# Substitutions in a nanobody against a DUF35 domain-containing protein

The target is a DUF35 domain-containing protein from Actinomycetes.

Target sequence: MAVTLCVPPRPGELCAPVRFLLRQDSVVLELTARHRITGVEWDEDEQAVAMLVEITDPQTARPVDVRIDVVKAGAPSADGRSRLIGRVVRDGRDYAVVGTYLGVVADEN

Starting nanobody, numbered sequentially along the chain: QLQLVESGGGLVQAGGSMRLSCAASRNIFPLTMGWHRQAPGKQRELVAKIGLLRIYYADSVKGRFTISRDNTKNTVYLQMNSLKVEDTAVYYCAASEDPYEFDYWGQGTQVTVSS

All structures and binding outcomes here are computed predictions, with no experimental measurement behind them.

Mutant 1. With R to P at position 54, in CDR2, the binder is predicted to rank far below the parent sequence. R54 forms salt bridges with target E30 and D65, lies against target P63, and hydrogen bonds to E30 through its backbone. Proline has neither a charge nor a backbone NH, which may be why the mutant cannot be placed reliably on the target.

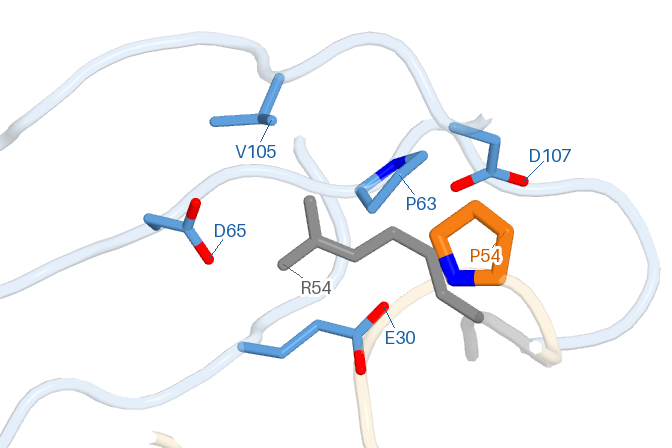
R to P at position 54 is overlaid on the parent pose, with the old side chain gray, the new one orange, and target residues including E30, P63 and D65 blue. Dashes in these pictures mark polar contacts in a single prediction; the discussion ignores those that don't recur across predictions.

Mutant 2. The variant with L to Q at position 52, D to G at 98 and Y to S at 100 is predicted to be a much weaker binder than the parent sequence. In CDR2, L52 rests on target E30, L31 and I55. In CDR3, Y100 covers target V28, while D98 only grazes the surface. No dependable binding mode remains. A polar amide may suit the leucine's largely nonpolar site poorly, but the three effects cannot be separated.

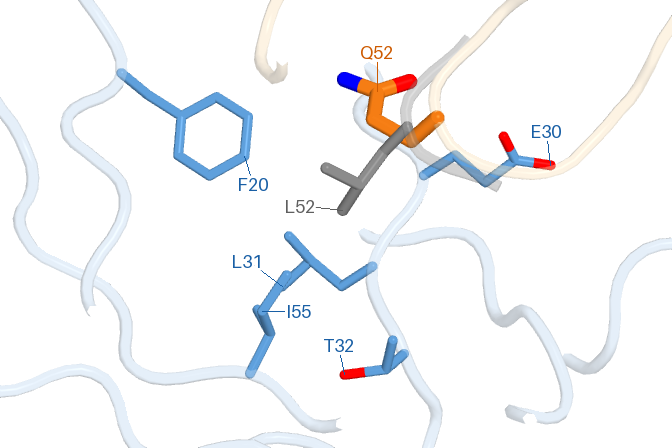
L to Q at position 52 is shown with target E30, L31 and I55.

Mutant 3. Per the model, combining L to K at position 52, D to I at 98 and P to L at 99 probably lowers affinity sharply. In the parent sequence P99 meets target V28 and D98 makes little contact; the mutant's placement is uncertain. Burying a lysine charge beside target L31 and I55 could be costly, although that substitution is not tested alone.

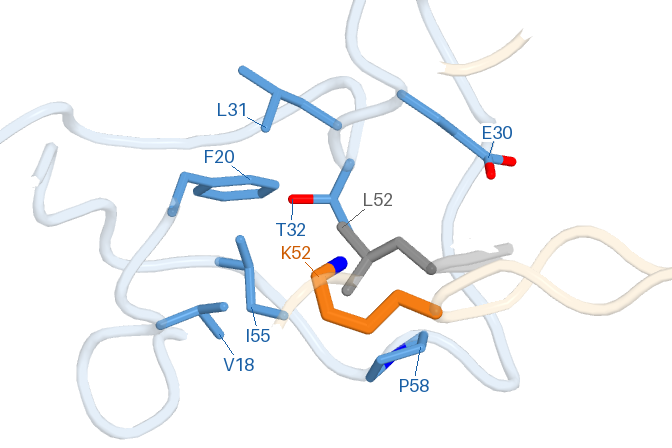
L to K at position 52 is overlaid on the parent pose near target E30, L31 and I55.

Mutant 4. With P to S at position 30, in CDR1, the binder is expected to rank alongside the parent sequence. Proline sits against target V18 and F20. Serine keeps the F20 contact and exchanges the other for a hydrogen bond to the backbone of target R19. The trade appears even, and P30 stays.

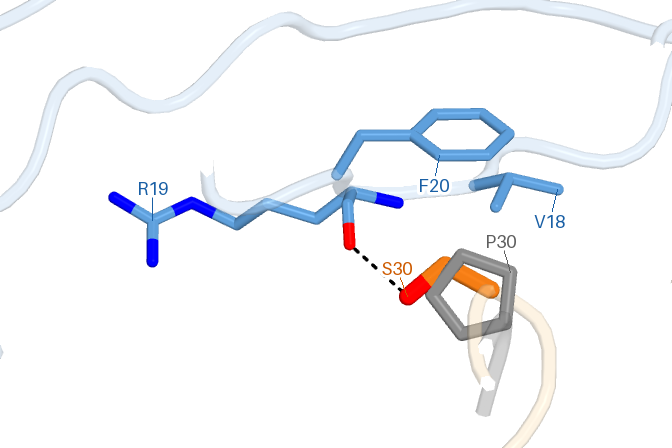
P to S at position 30 is shown with target V18, R19 and F20.

Mutant 5. The variant with R to N at position 54 is computed to bind far more weakly than the parent sequence, and no convincing complex emerges. Asparagine, unlike proline, retains the backbone NH, so that group alone seems insufficient. Arginine's length and positive charge are probably needed to engage the acidic pair of target E30 and D65.

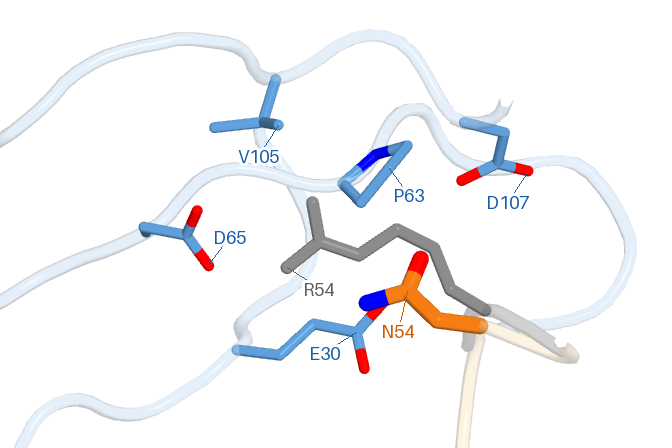
R to N at position 54 is overlaid on the parent pose near target E30, P63 and D65.

Mutant 6. Per the model, F to L at position 29, in CDR1, probably boosts affinity for the target. Phenylalanine contacts target V18, whereas leucine reaches both V18 and target I55. Elsewhere, binder D98 settles against target Q24. A branched aliphatic side chain may fit these two nonpolar strand residues better than a flat ring does. This mutant becomes the parent sequence.

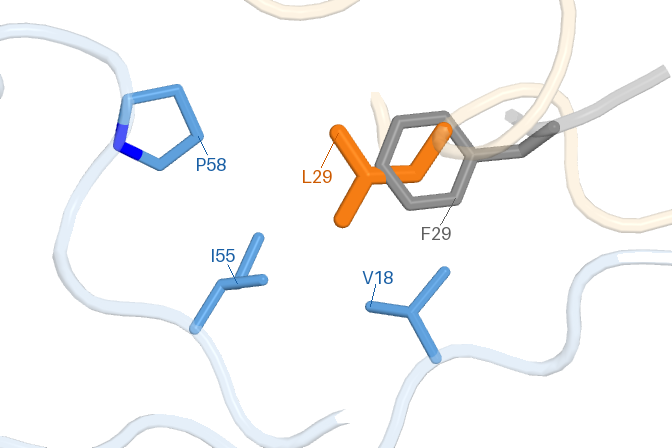
F to L at position 29 is shown with target V18, I55 and P58.

Mutant 7. With L to R at position 53, in CDR2, the binder is predicted to rank below the parent sequence. Leucine nestles among target E30, T32, P58, A61, R62 and P63. Arginine keeps the backbone hydrogen bond to E30 and adds a bond to the A61 backbone, but packs against P58 alone. Binder R54 also loses its salt bridge to target E30. The new polar contact apparently fails to repay the lost packing.

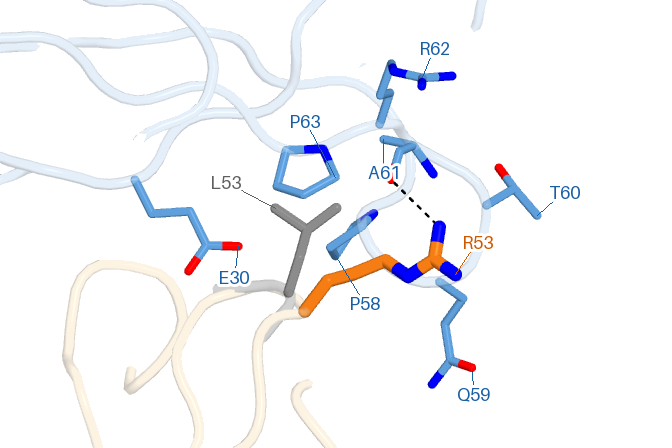
L to R at position 53 is shown with target E30, P58, A61 and P63.

Mutant 8. The variant with L to Q at position 53, set against the parent sequence, is a much weaker binder in the model. Glutamine hydrogen bonds to the backbone of target P58 and A61, but its packing extends only to target P58 and P63. Binder R54 gives up both packing and a salt bridge with target E30. Since glutamine is neutral, the difficulty at position 53 seems to go beyond charge.

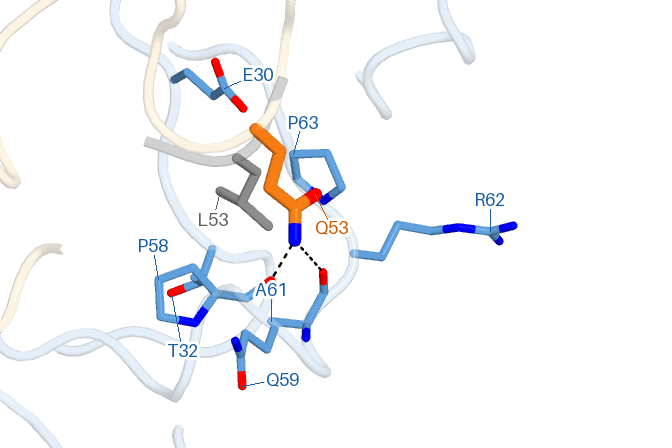
L to Q at position 53 is shown with target E30, P58, A61 and P63.

Mutant 9. Per the model, combining L to V at position 29, Y to F at 56 and Y to M at 100 probably leaves affinity about the same. The shorter valine holds target V18 but no longer reaches target I55. Neither ring at position 56, in CDR2, makes a lasting contact, and methionine gives up only a glancing touch on target V28. These changes may be small or may offset one another, and none is kept.

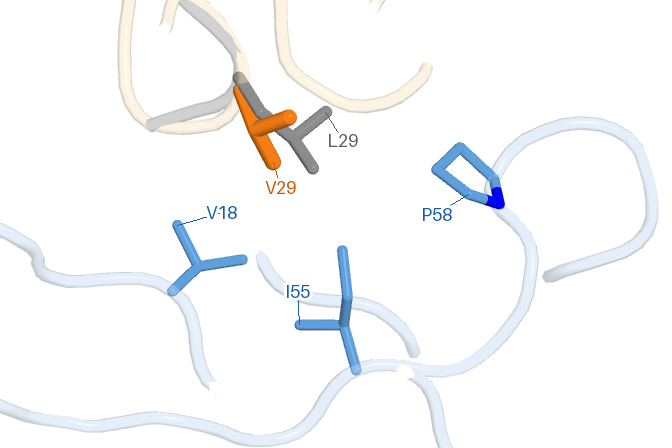
L to V at position 29 is shown with target V18, I55 and P58.

Mutant 10. With Y to V at position 100, the binder is predicted to rank above the parent sequence. The tyrosine only brushes target V28 in this background, and valine has no persistent partner, so the contacts do not explain the gain. V100 joins L29 in the new parent sequence.

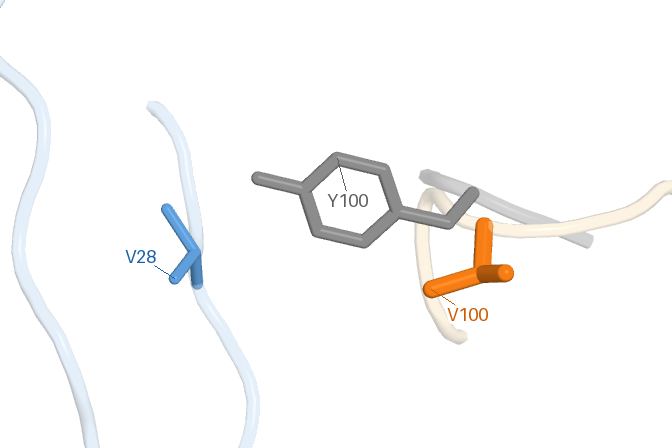
Y to V at position 100 is shown with target V28.

Mutant 11. The variant with L to K at position 53 is expected to bind far more weakly than the parent sequence, and it finds no well-defined position on the target. Lysine replaces a compact, branched group with a flexible, charged one. As with arginine and glutamine, the likely cost is leucine's close fit between target T32 and the loop from P58 to P63.

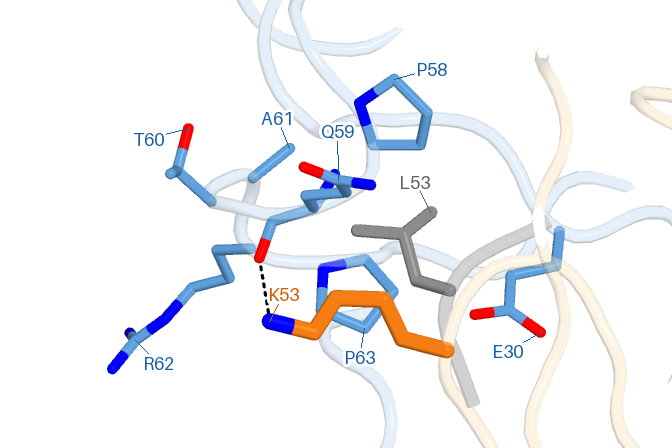
L to K at position 53 is shown with target E30 and the target loop from P58 to P63.

Mutant 12. Per the model, combining G to R at position 51, L to Y at 53 and P to M at 99 probably lowers affinity greatly. G51, in CDR2, lies just within reach of target E30, and P99 skims target V27, V28 and L29. The mutant yields no trustworthy complex. Two bulkier side chains may crowd CDR2 where it meets E30, but no single substitution can be blamed.

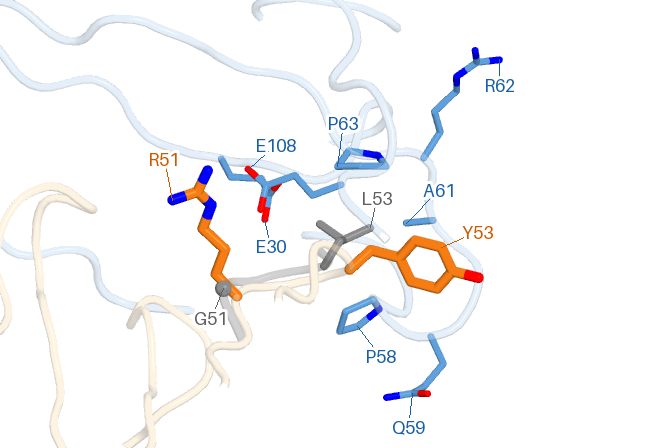
L to Y at position 53 and G to R at 51 are shown with target E30, P58, P63 and E108.

Mutant 13. With P to E at position 30, the binder is predicted to rank far below the parent sequence. Proline here lies across target V18, R19 and F20, and with glutamate the binding geometry is unresolved. Although the nearby arginine might seem a natural partner, the larger, charged side chain may end up against the two hydrophobic residues. That reading also fits the tolerance for small, neutral serine.

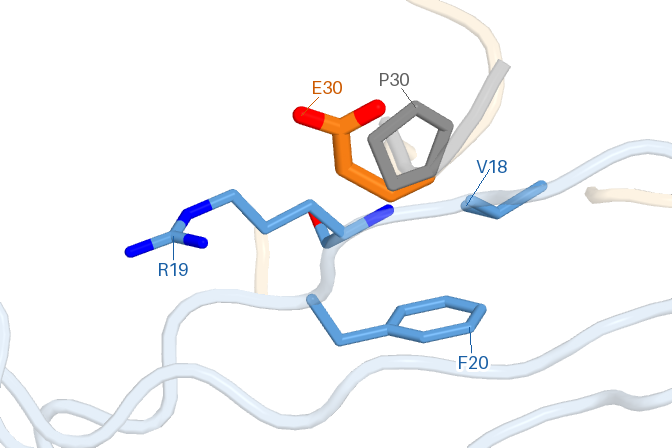
P to E at position 30 is shown with target V18, R19 and F20.

Mutant 14. The variant with R to S at position 54 is modelled as a much weaker binder than the parent sequence. Serine preserves the backbone hydrogen bond to target E30 and adds another through its hydroxyl. However, the salt bridge to target D65 disappears, along with the packing against target E30 and P63. A short polar group seems unable to stand in for a long cation.

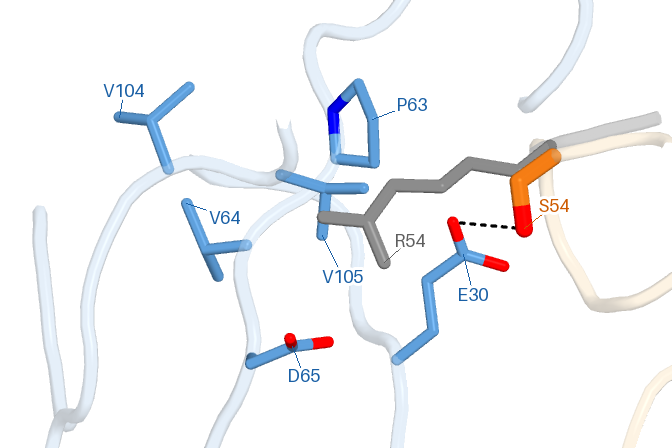
R to S at position 54 is shown with target E30, P63 and D65.

Mutant 15. Per the model, combining S to G at position 96, P to L at 99 and V to Y at 100, all in CDR3, probably boosts affinity. Where proline made only faint contact, L99 packs against target V28 and E30 and forms a backbone-to-backbone hydrogen bond with V28. The restored Y100 lies on target V28 and D107, while position 96 still has no stable contact.

Binder E97 and D98 gain hydrogen bonds to the backbone of target R23 and V28, respectively, though D98 leaves target Q24. Binder K49 gains a salt bridge to target D107. Removing proline and adding glycine may free the loop to lie along the target strand, but the credit belongs to the set. All three substitutions enter the parent sequence.

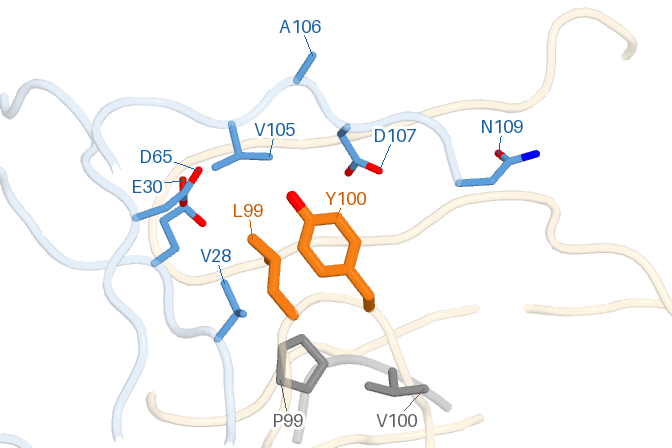
P to L at position 99 and V to Y at 100 are shown with target V28, E30 and D107.

Mutant 16. With G to H at position 51, L to V at 52 and R to N at 54, the binder is expected to rank far below the parent sequence. No reliable arrangement of the chains is found. The substitutions add bulk near target E30, shorten the side chain facing target L31 and I55, and remove the charge that pairs with target E30 and D65. Given mutant 5, asparagine could account for the loss by itself.

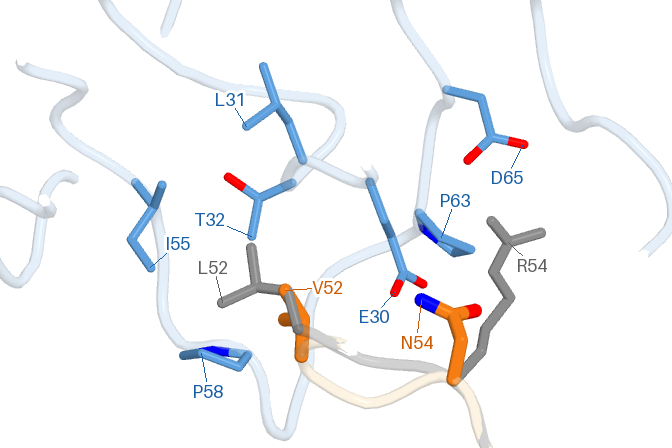
R to N at position 54 and L to V at 52 are overlaid on the parent pose near target E30, L31, I55 and D65.

Mutant 17. The variant with L to F at position 53 is predicted to be a much weaker binder than the parent sequence. Phenylalanine keeps all of leucine's partners and adds target L31, but other contacts give way: binder L52 loses target I55, binder R54 loses target P63, and binder K49 loses its salt bridge to target D107. The ring may displace the rest of CDR2, suggesting that shape matters here as well as hydrophobicity.

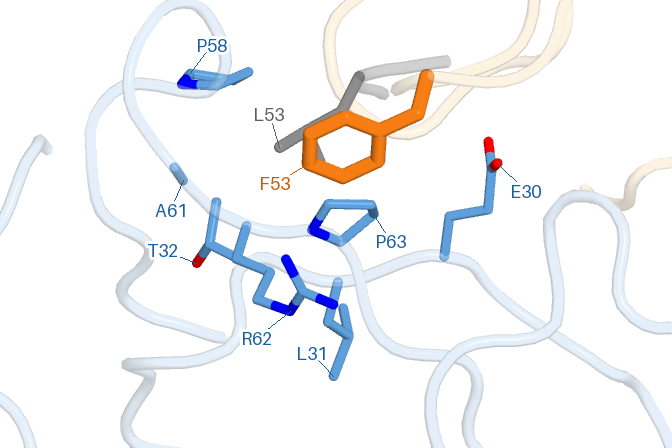
L to F at position 53 is shown with target E30, L31, T32, P58 and P63.

Mutant 18. Per the model, combining L to Y at position 29, K to S at 49 and Y to G at 104 probably lowers affinity steeply. Y29 still meets target V18. However, S49 in CDR2 cannot form the salt bridge to target D107, and G104 in CDR3 loses a hydrogen bond to target R23. New contacts, including a salt bridge from binder R26 to target E46, apparently do not compensate. Each substitution's share is unknown.

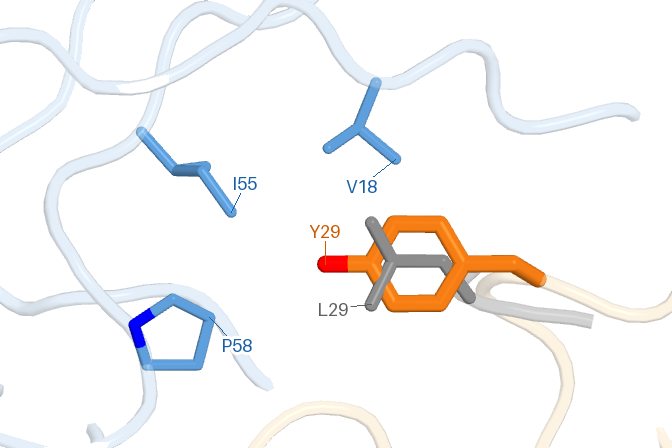
L to Y at position 29 is shown with target V18, I55 and P58.

The best design overall is mutant 15, which is predicted to bind far better than the starting nanobody through a confidently modelled interface. It carries F to L at position 29, S to G at 96 and P to L at 99, with position 100 back at its original tyrosine.

Final sequence: QLQLVESGGGLVQAGGSMRLSCAASRNILPLTMGWHRQAPGKQRELVAKIGLLRIYYADSVKGRFTISRDNTKNTVYLQMNSLKVEDTAVYYCAAGEDLYEFDYWGQGTQVTVSS

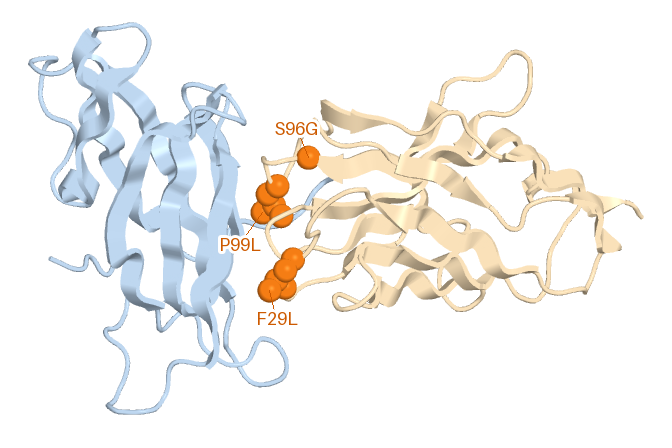
The whole final complex is shown with the target pale blue, the binder pale orange, and the side chains that differ from the start as orange spheres.

The predictions favor a binder anchored by CDR2 positions 52 to 54, whose backbone hydrogen bonds to target E30. Position 53 does best with leucine, fitted between target T32 and the P58 to P63 loop. Position 54 calls for arginine, which reaches target E30 and D65. Leucine at 52 suits target L31 and I55, although its replacements appear only in combinations.

In CDR1, the model prefers leucine to phenylalanine at 29 and accepts a small, uncharged residue at 30, beside target V18 and F20. In CDR3, it favors G96, L99 and Y100 as a group, with the loop's backbone bonded to target V28. The polar links from binder K49 to target D107 and from binder Y104 to target R23 may also be worth preserving. The substitutions to avoid, on these predictions, are positively charged, polar or aromatic side chains at 53, proline or short neutral residues at 54, and glutamate at 30.